# Side-chain swaps in a nanobody designed against MarR

The target is the multiple antibiotic resistance protein MarR.

Target sequence: MKDLSKYVSVAHRRTQMFYTEHLEKLEITSGQFMYIVCICENAGQTQDELSQRLIIDKSTVAKVLSQLETKGFITKIINSNDRRAFNIFPTDKAMTIYPKILEIKDEWHHRLTENLSDIECDVFQKLMEKVMENSIKNCKKLV

Starting nanobody, numbered sequentially along the chain: QVQLQESGGGLVQPGGSLRLSCAASGTILRGNSLGWYRQAPGKERELVASIASNDQLGYAESVEGRFTISRDNVKNTLYLQMNSLKPEDTAMYYCRDYKTNSWGQGTQVTVSS

Predicted starting complex, target first:
Amino acid sequence: MKDLSKYVSVAHRRTQMFYTEHLEKLEITSGQFMYIVCICENAGQTQDELSQRLIIDKSTVAKVLSQLETKGFITKIINSNDRRAFNIFPTDKAMTIYPKILEIKDEWHHRLTENLSDIECDVFQKLMEKVMENSIKNCKKLV
Amino acid sequence: QVQLQESGGGLVQPGGSLRLSCAASGTILRGNSLGWYRQAPGKERELVASIASNDQLGYAESVEGRFTISRDNVKNTLYLQMNSLKPEDTAMYYCRDYKTNSWGQGTQVTVSS
Repeated sequence: MKDLSKYVSVAHRRTQMFYTEHLEKLEITSGQFMYIVCICENAGQTQDELSQRLIIDKSTVAKVLSQLETKGFITKIINSNDRRAFNIFPTDKAMTIYPKILEIKDEWHHRLTENLSDIECDVFQKLMEKVMENSIKNCKKLV
Repeated sequence: QVQLQESGGGLVQPGGSLRLSCAASGTILRGNSLGWYRQAPGKERELVASIASNDQLGYAESVEGRFTISRDNVKNTLYLQMNSLKPEDTAMYYCRDYKTNSWGQGTQVTVSS
């Protein structure tokens, strides 16, 4: 694997650049869009469930949720079973941009894989999932 | 085609009670994330009670202890029991099914002496 670290770093940075450009008019950042997607797809989840689904530490999740609430993308409601927890719901603003975010995400994925066959795309996705799992296993954070 | 129909609104004195119903067709409410919203004149629509997809309940601070959300899976109907009503609760009330991103047409609740 001659330049694995370079490939991962470049692909990630270019991904951030693409989303920054294409999400600007939706009033969200490249660091916020996956939160919107996850919240729209799993309306009513808690902060802990969101942290687990995105594989992001709880303090970062709390910070981003505060930003999204300030921008009007989410509503928090107190969980009746645990008053320390909030159930997180998307607003109409979030639901309106959600399909646009999916189109932007699908466009980027198409561009990234444009020279790959269907079989190569399937294999690539499975290999990247394994790489992700190995990264989590070998570089753990406190949650 | 998904349709949500609210009913049970009306005029009530402060301290009174109402029970709102939201009958659904074209979607099955069991297992969905559901909510009751309200919109007072000149204000934004706000979520006041919710059922998450895992059946956890949530309430806005302004209604906690006074409102109870529930669902009847046989009748495919969402309910909001509103007790100890205050003039501040005066609003158009809407139900929402998040799975289909569907809204009802609303039912008016007016609390005045």

All structures and binding outcomes here are computed, and none comes from an assay.

## R96P

Problem: What happens when the nanobody's CDR3 takes the swap R96P?

Solution: Predicted affinity decreases. Arg96 forms a salt bridge with Asp92 on a MarR helix, and proline has no charge to offer. It also restricts the backbone, so either effect could matter. The variant has no reliable pose, and the starting design remains the incumbent.

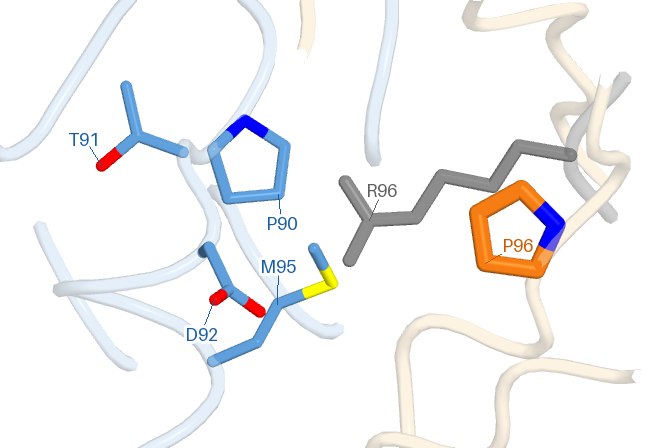
R96P near MarR's Asp92 and Met95, with the old side chain gray, the new one orange and target residues blue. The close-ups each come from a single predicted structure, whose polar contacts are dashed; the discussion ignores those that don't recur across predictions.

## Q56E, L57I, Y98F and N101K

Problem: How do Q56E and L57I in CDR2 fare alongside Y98F and N101K in CDR3?

Solution: The set is expected to hurt and is dropped. In the incumbent, Gln56 and Leu57 hydrogen-bond to MarR's Asn79 and Ser80, Tyr98 rests against its Ala43, Phe89 and Pro90, and Asn101 meets its Met95. The variant cannot be placed confidently, so which contacts suffer is unknown.

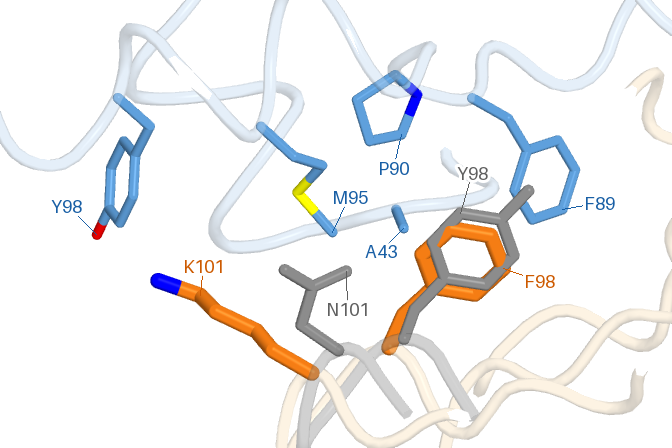
Y98F and N101K beside MarR's Ala43, Phe89, Pro90 and Met95.

## S33R, S50F, Y59T and R96I

Problem: What comes of combining S33R, S50F, Y59T and R96I, across all three CDRs?

Solution: The calculation disfavors them, and the incumbent stays. The small Ser33 and Ser50 lie against MarR's Ala43 and Phe89, where arginine and phenylalanine may be too bulky. Threonine shortens the side chain that meets MarR's Ser80, and isoleucine cannot form the Asp92 salt bridge. With no dependable pose, these remain inferences.

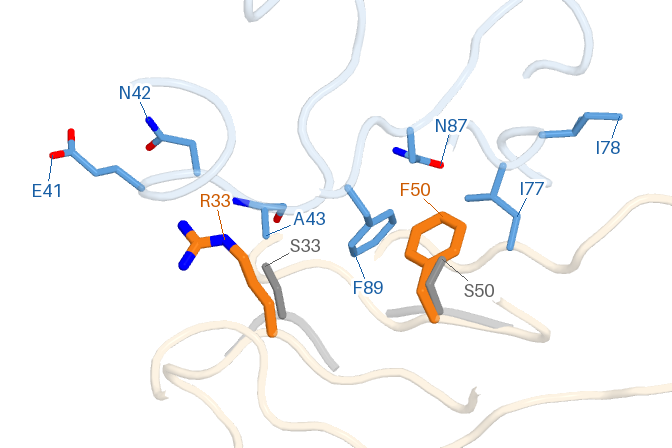
S33R and S50F, laid onto the incumbent's pose near MarR's Ala43, Ile77 and Phe89.

## G58F, Y59R and N101L

Problem: Where does the nanobody stand with G58F, Y59R and N101L?

Solution: Predicted affinity falls sharply, so none is kept. Gly58 grazes MarR's Ile77, Ile78, Ser80 and Asn87, while Tyr59 pairs backbone to backbone with its Ile78. A phenyl ring replacing glycine could force these segments apart. However, the pose is uncertain, and the swaps at 59 and at 101, beside MarR's Met95, may contribute.

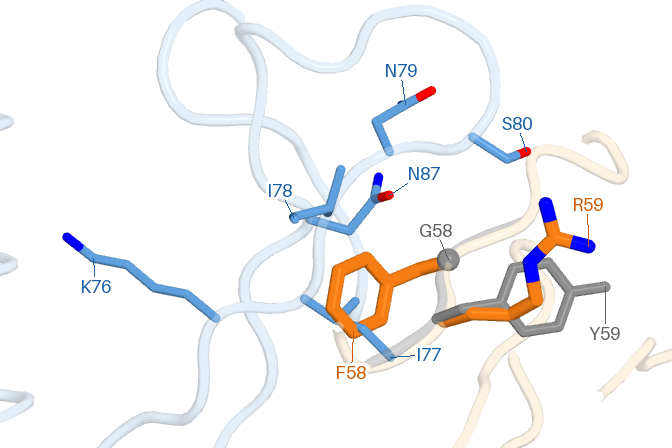
G58F and Y59R, overlaid on the incumbent's pose along MarR's Lys76 to Ser80.

## A52S, S53V and L57Y

Problem: What is the effect of A52S, S53V and L57Y, all in CDR2?

Solution: It is computed to be unfavorable, leaving the incumbent in place. Ala52 sits against MarR's Gly44, and Ser53 only brushes its Ala43. Leu57 hydrogen-bonds to MarR's Ser80 through its backbone, which tyrosine could also do in principle. The old contacts offer no clear explanation, and the new ones cannot be trusted.

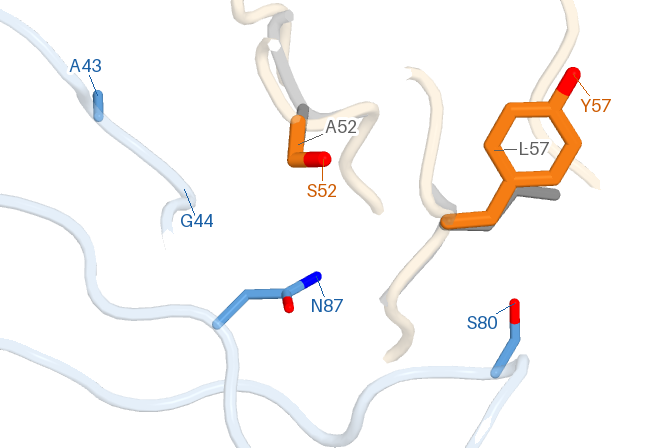
L57Y and A52S with MarR's Ala43, Gly44, Ser80 and Asn87.

## L57H, Y59F and N101L

Problem: How does the design respond to L57H, Y59F and N101L?

Solution: The predicted effect is negative, and the variant is set aside. Histidine puts a ring where the binder meets MarR's Ser80, phenylalanine removes Tyr59's hydroxyl, and leucine replaces an amide beside MarR's Met95. Leucine seems a natural partner for methionine, but no convincing pose emerges to separate these effects.

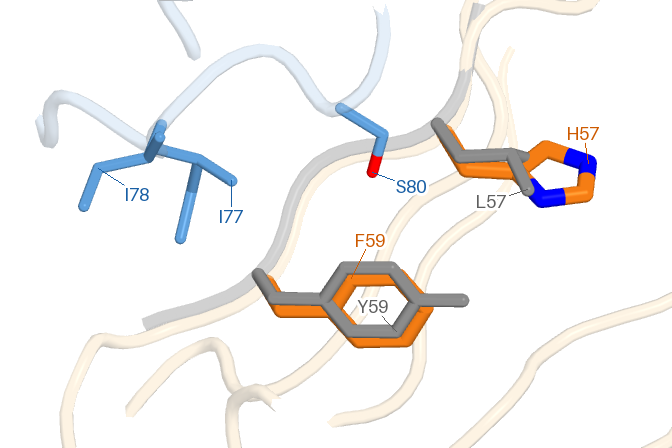
L57H and Y59F next to MarR's Ile77, Ile78 and Ser80.

## S50A, Y59E and Y98R

Problem: What follows from S50A and Y59E in CDR2, plus Y98R in CDR3?

Solution: Together they are expected to hurt, and the incumbent holds. Ser50 and Tyr98 both contact MarR's Phe89. Alanine offers it less surface, and arginine brings charge to a largely nonpolar patch. Glutamate also replaces the ring beside MarR's Ser80. Poorer packing is plausible, though the variant's placement is unresolved.

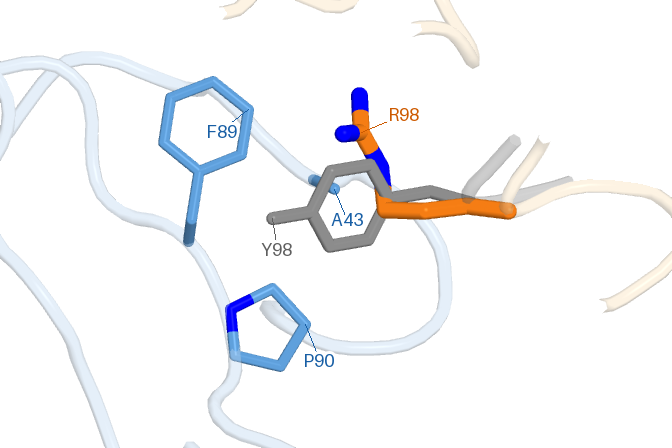
Y98R facing MarR's Ala43, Phe89 and Pro90.

## S33A, Q56E, L57T and Y98W

Problem: What do S33A, Q56E, L57T and Y98W do together?

Solution: Predicted affinity increases, making this variant the incumbent. Trp98 keeps tyrosine's packing against MarR's Ala43, Phe89 and Pro90 and adds a hydrogen bond to the Pro90 backbone, as its ring NH allows. Thr57 retains the backbone bonds to MarR's Ser80 and adds one through its hydroxyl. Glu56 preserves the bond to MarR's Asn79.

Ala33 still touches the target's Ala43 but gives up serine's hydrogen bond, and the binder's Asn54 loses its bond to MarR's Glu49. The gains apparently outweigh these losses, though no single swap can take the credit.

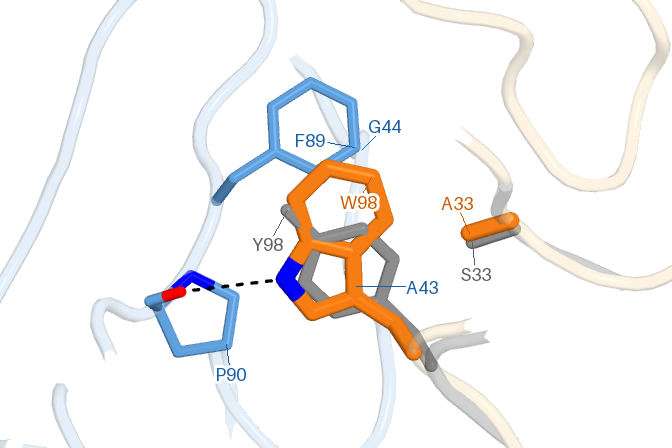
Y98W and S33A beside MarR's Ala43, Gly44, Phe89 and Pro90.

## S50R, N54D and R96L

Problem: How do S50R and N54D in CDR2 combine with R96L in CDR3?

Solution: The calculation strongly disfavors the combination, which is discarded. Arginine may crowd the site where Ser50 meets MarR's Phe89. Aspartate puts negative charge near the target's Glu49, and leucine cannot pair with its Asp92. Any of these could matter, since no reliable pose is found.

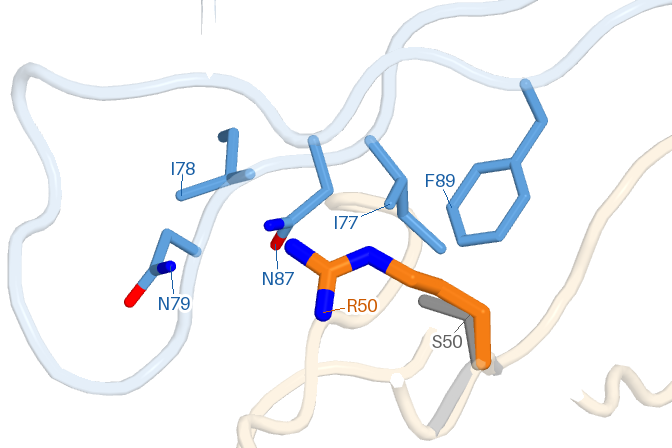
S50R, superimposed on the incumbent's pose near MarR's Ile77, Asn87 and Phe89.

## S50T

Problem: What does adding a methyl group through S50T do in CDR2?

Solution: The swap is computed to be favorable and joins the incumbent. Like serine, Thr50 packs against MarR's Phe89, and its methyl probably fills the space more snugly. Meanwhile the binder's Ala52 and Tyr59 loosen their contacts with MarR's Gly44 and Ser80. The contacts alone do not explain the gain, but here it belongs to a single swap.

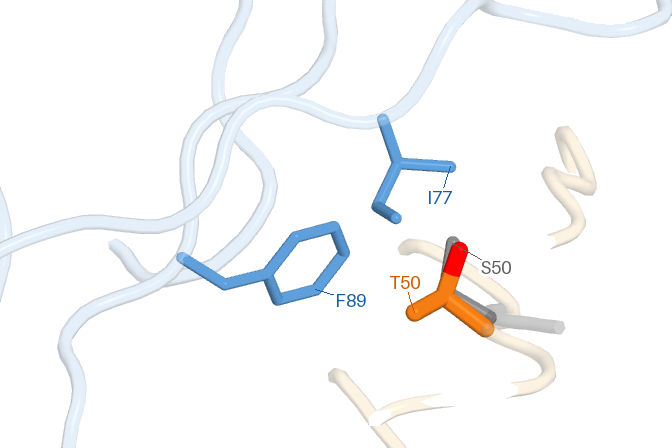
S50T with MarR's Ile77 and Phe89.

## I28T, N32R and A52T

Problem: What results from I28T and N32R in CDR1, with A52T in CDR2?

Solution: They are expected to help, and all three are carried forward. Ala52 only skims MarR's Gly44 and Asn87, whereas the larger Thr52 packs against both. Positions 28 and 32 make no lasting target contact before or after. Gap filling by Thr52 is the likeliest explanation, although indirect CDR1 effects cannot be excluded.

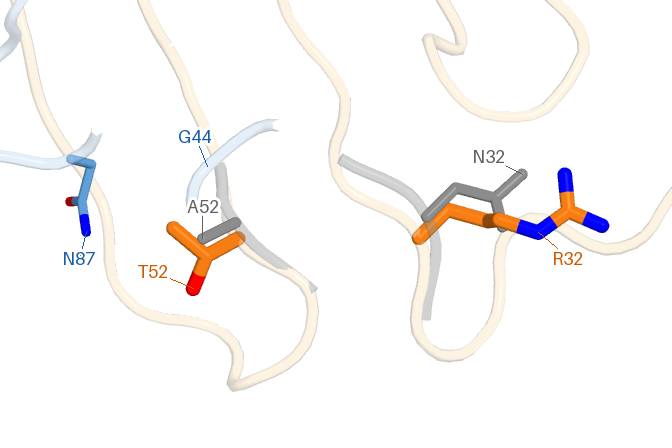
A52T and N32R, shown with MarR's Gly44 and Asn87.

## G31S

Problem: Does G31S in CDR1 change the prediction?

Solution: Predicted affinity is essentially unchanged, so the incumbent keeps Gly31. Neither glycine nor serine stays in contact with MarR, which probably leaves the added hydroxyl with little to do.

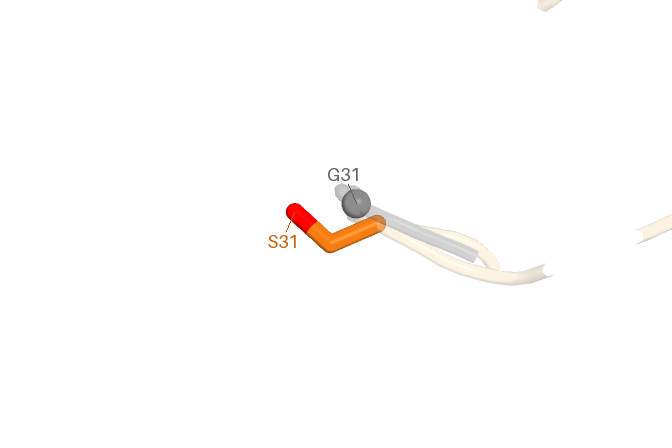
G31S, with no target residue close enough to be drawn.

## T57G, Y59H and R96W

Problem: How do T57G, Y59H and R96W compare with the incumbent?

Solution: Their predicted effect is negative, and they are not adopted. Tyr59 now touches MarR only lightly, whereas His59 restores backbone pairing with Ile78, packs against Ile78 and Ser80, and hydrogen-bonds to Ser80. The binder's Thr50 also gains contact with MarR's Ile77.

However, Gly57 keeps the bonds to MarR's Ser80 but loses the one Thr57 now makes to Asn81, and Glu56 stops packing against that asparagine. Trp96 trades the Asp92 salt bridge for a glancing contact with MarR's Met95. These losses seem to dominate.

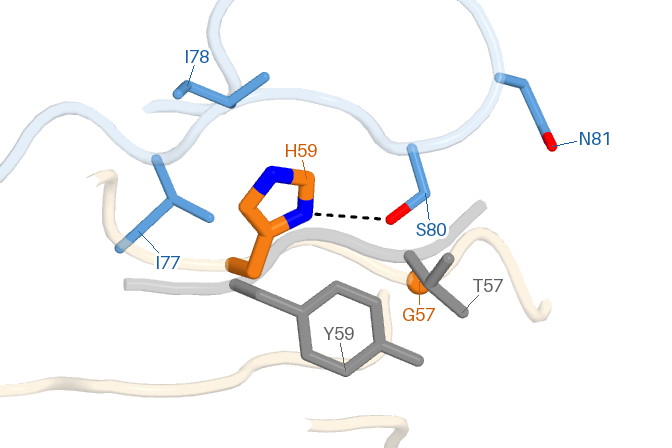
T57G and Y59H alongside MarR's Ile77, Ile78, Ser80 and Asn81.

## T57V, G58D and Y59N

Problem: What happens with the neighboring CDR2 swaps T57V, G58D and Y59N?

Solution: Predicted affinity drops steeply, and the incumbent stands. Valine has threonine's shape without its hydroxyl, beside MarR's polar Ser80 and Asn81. Asparagine removes the ring at 59, and aspartate adds bulk and charge near MarR's Ile77 and Ile78. The pose is unreliable, but this second large loss with Gly58 replaced suggests little room there.

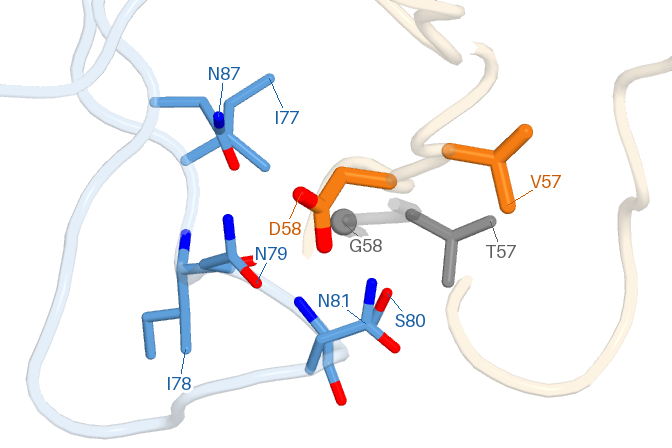
T57V and G58D beside MarR's Ile77 to Asn81, and Asn87.

## T52S, E56P and T57Y

Problem: What do T52S, E56P and T57Y bring to CDR2?

Solution: They are computed to be highly unfavorable and are left out. Serine removes a methyl near MarR's Gly44 and Asn87. Proline lacks the carboxylate of Glu56, which hydrogen-bonds to MarR's Asn79, and may bend the backbone that Thr57 presents to its Ser80. Tyrosine adds bulk there. No trustworthy pose confirms these explanations.

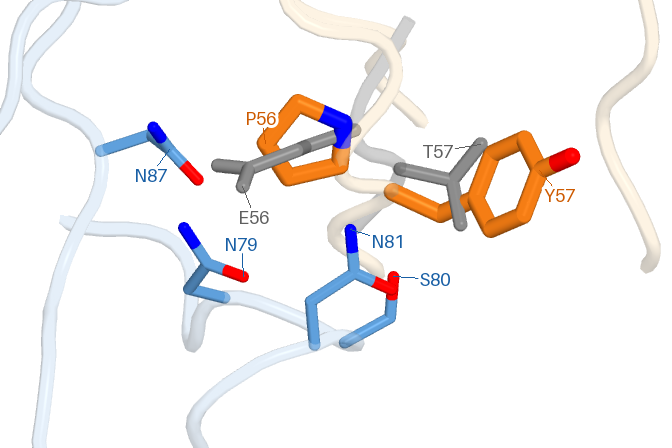
T57Y and E56P near MarR's Asn79, Ser80, Asn81 and Asn87.

## The final design

The best design carries I28T, N32R, S33A, S50T, A52T, Q56E, L57T and Y98W. Its predicted binding is far better than the starting nanobody's, with moderate confidence in the modelled interface.

Final sequence: QVQLQESGGGLVQPGGSLRLSCAASGTTLRGRALGWYRQAPGKERELVATITSNDETGYAESVEGRFTISRDNVKNTLYLQMNSLKPEDTAMYYCRDWKTNSWGQGTQVTVSS

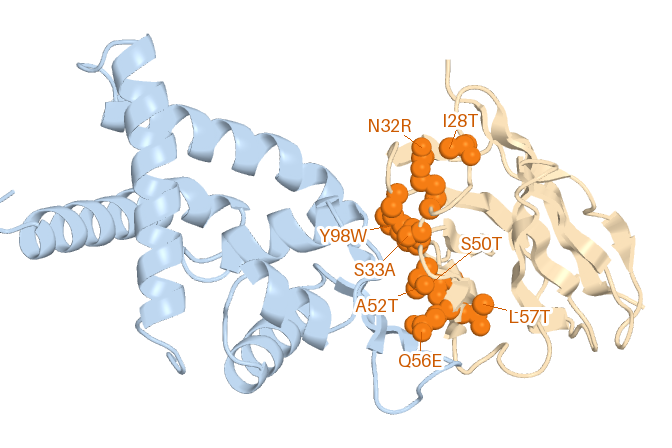
The final complex, with MarR pale blue, the nanobody pale orange and side chains that differ from the start as orange spheres.

## What MarR wants from a binder

The predictions favor nonpolar packing around MarR's Phe89. Framework Leu47 covers the target's Thr75, Ile77 and Phe89, while a large aromatic residue, Trp98, spans its Ala43, Phe89 and Pro90. Compact side chains suit the spaces nearby: Ala33 against MarR's Ala43, Thr50 against Phe89, and Thr52 against Gly44 and Asn87. Only Thr50 has its predicted benefit isolated.

Around this patch, the calculation favors polar partners: Glu56 and Thr57 for MarR's loop from Asn79 to Asn81, and positively charged Arg96 for its Asp92. Asn101 lies against the target's Met95.

Every variant replacing Arg96, Gly58, Tyr59 or Asn101 is disfavored, as are those with bulky residues at 33, 50 or 57, or proline at 56. Apart from R96P, these swaps come in groups, so they are changes to be wary of, with their individual costs unknown.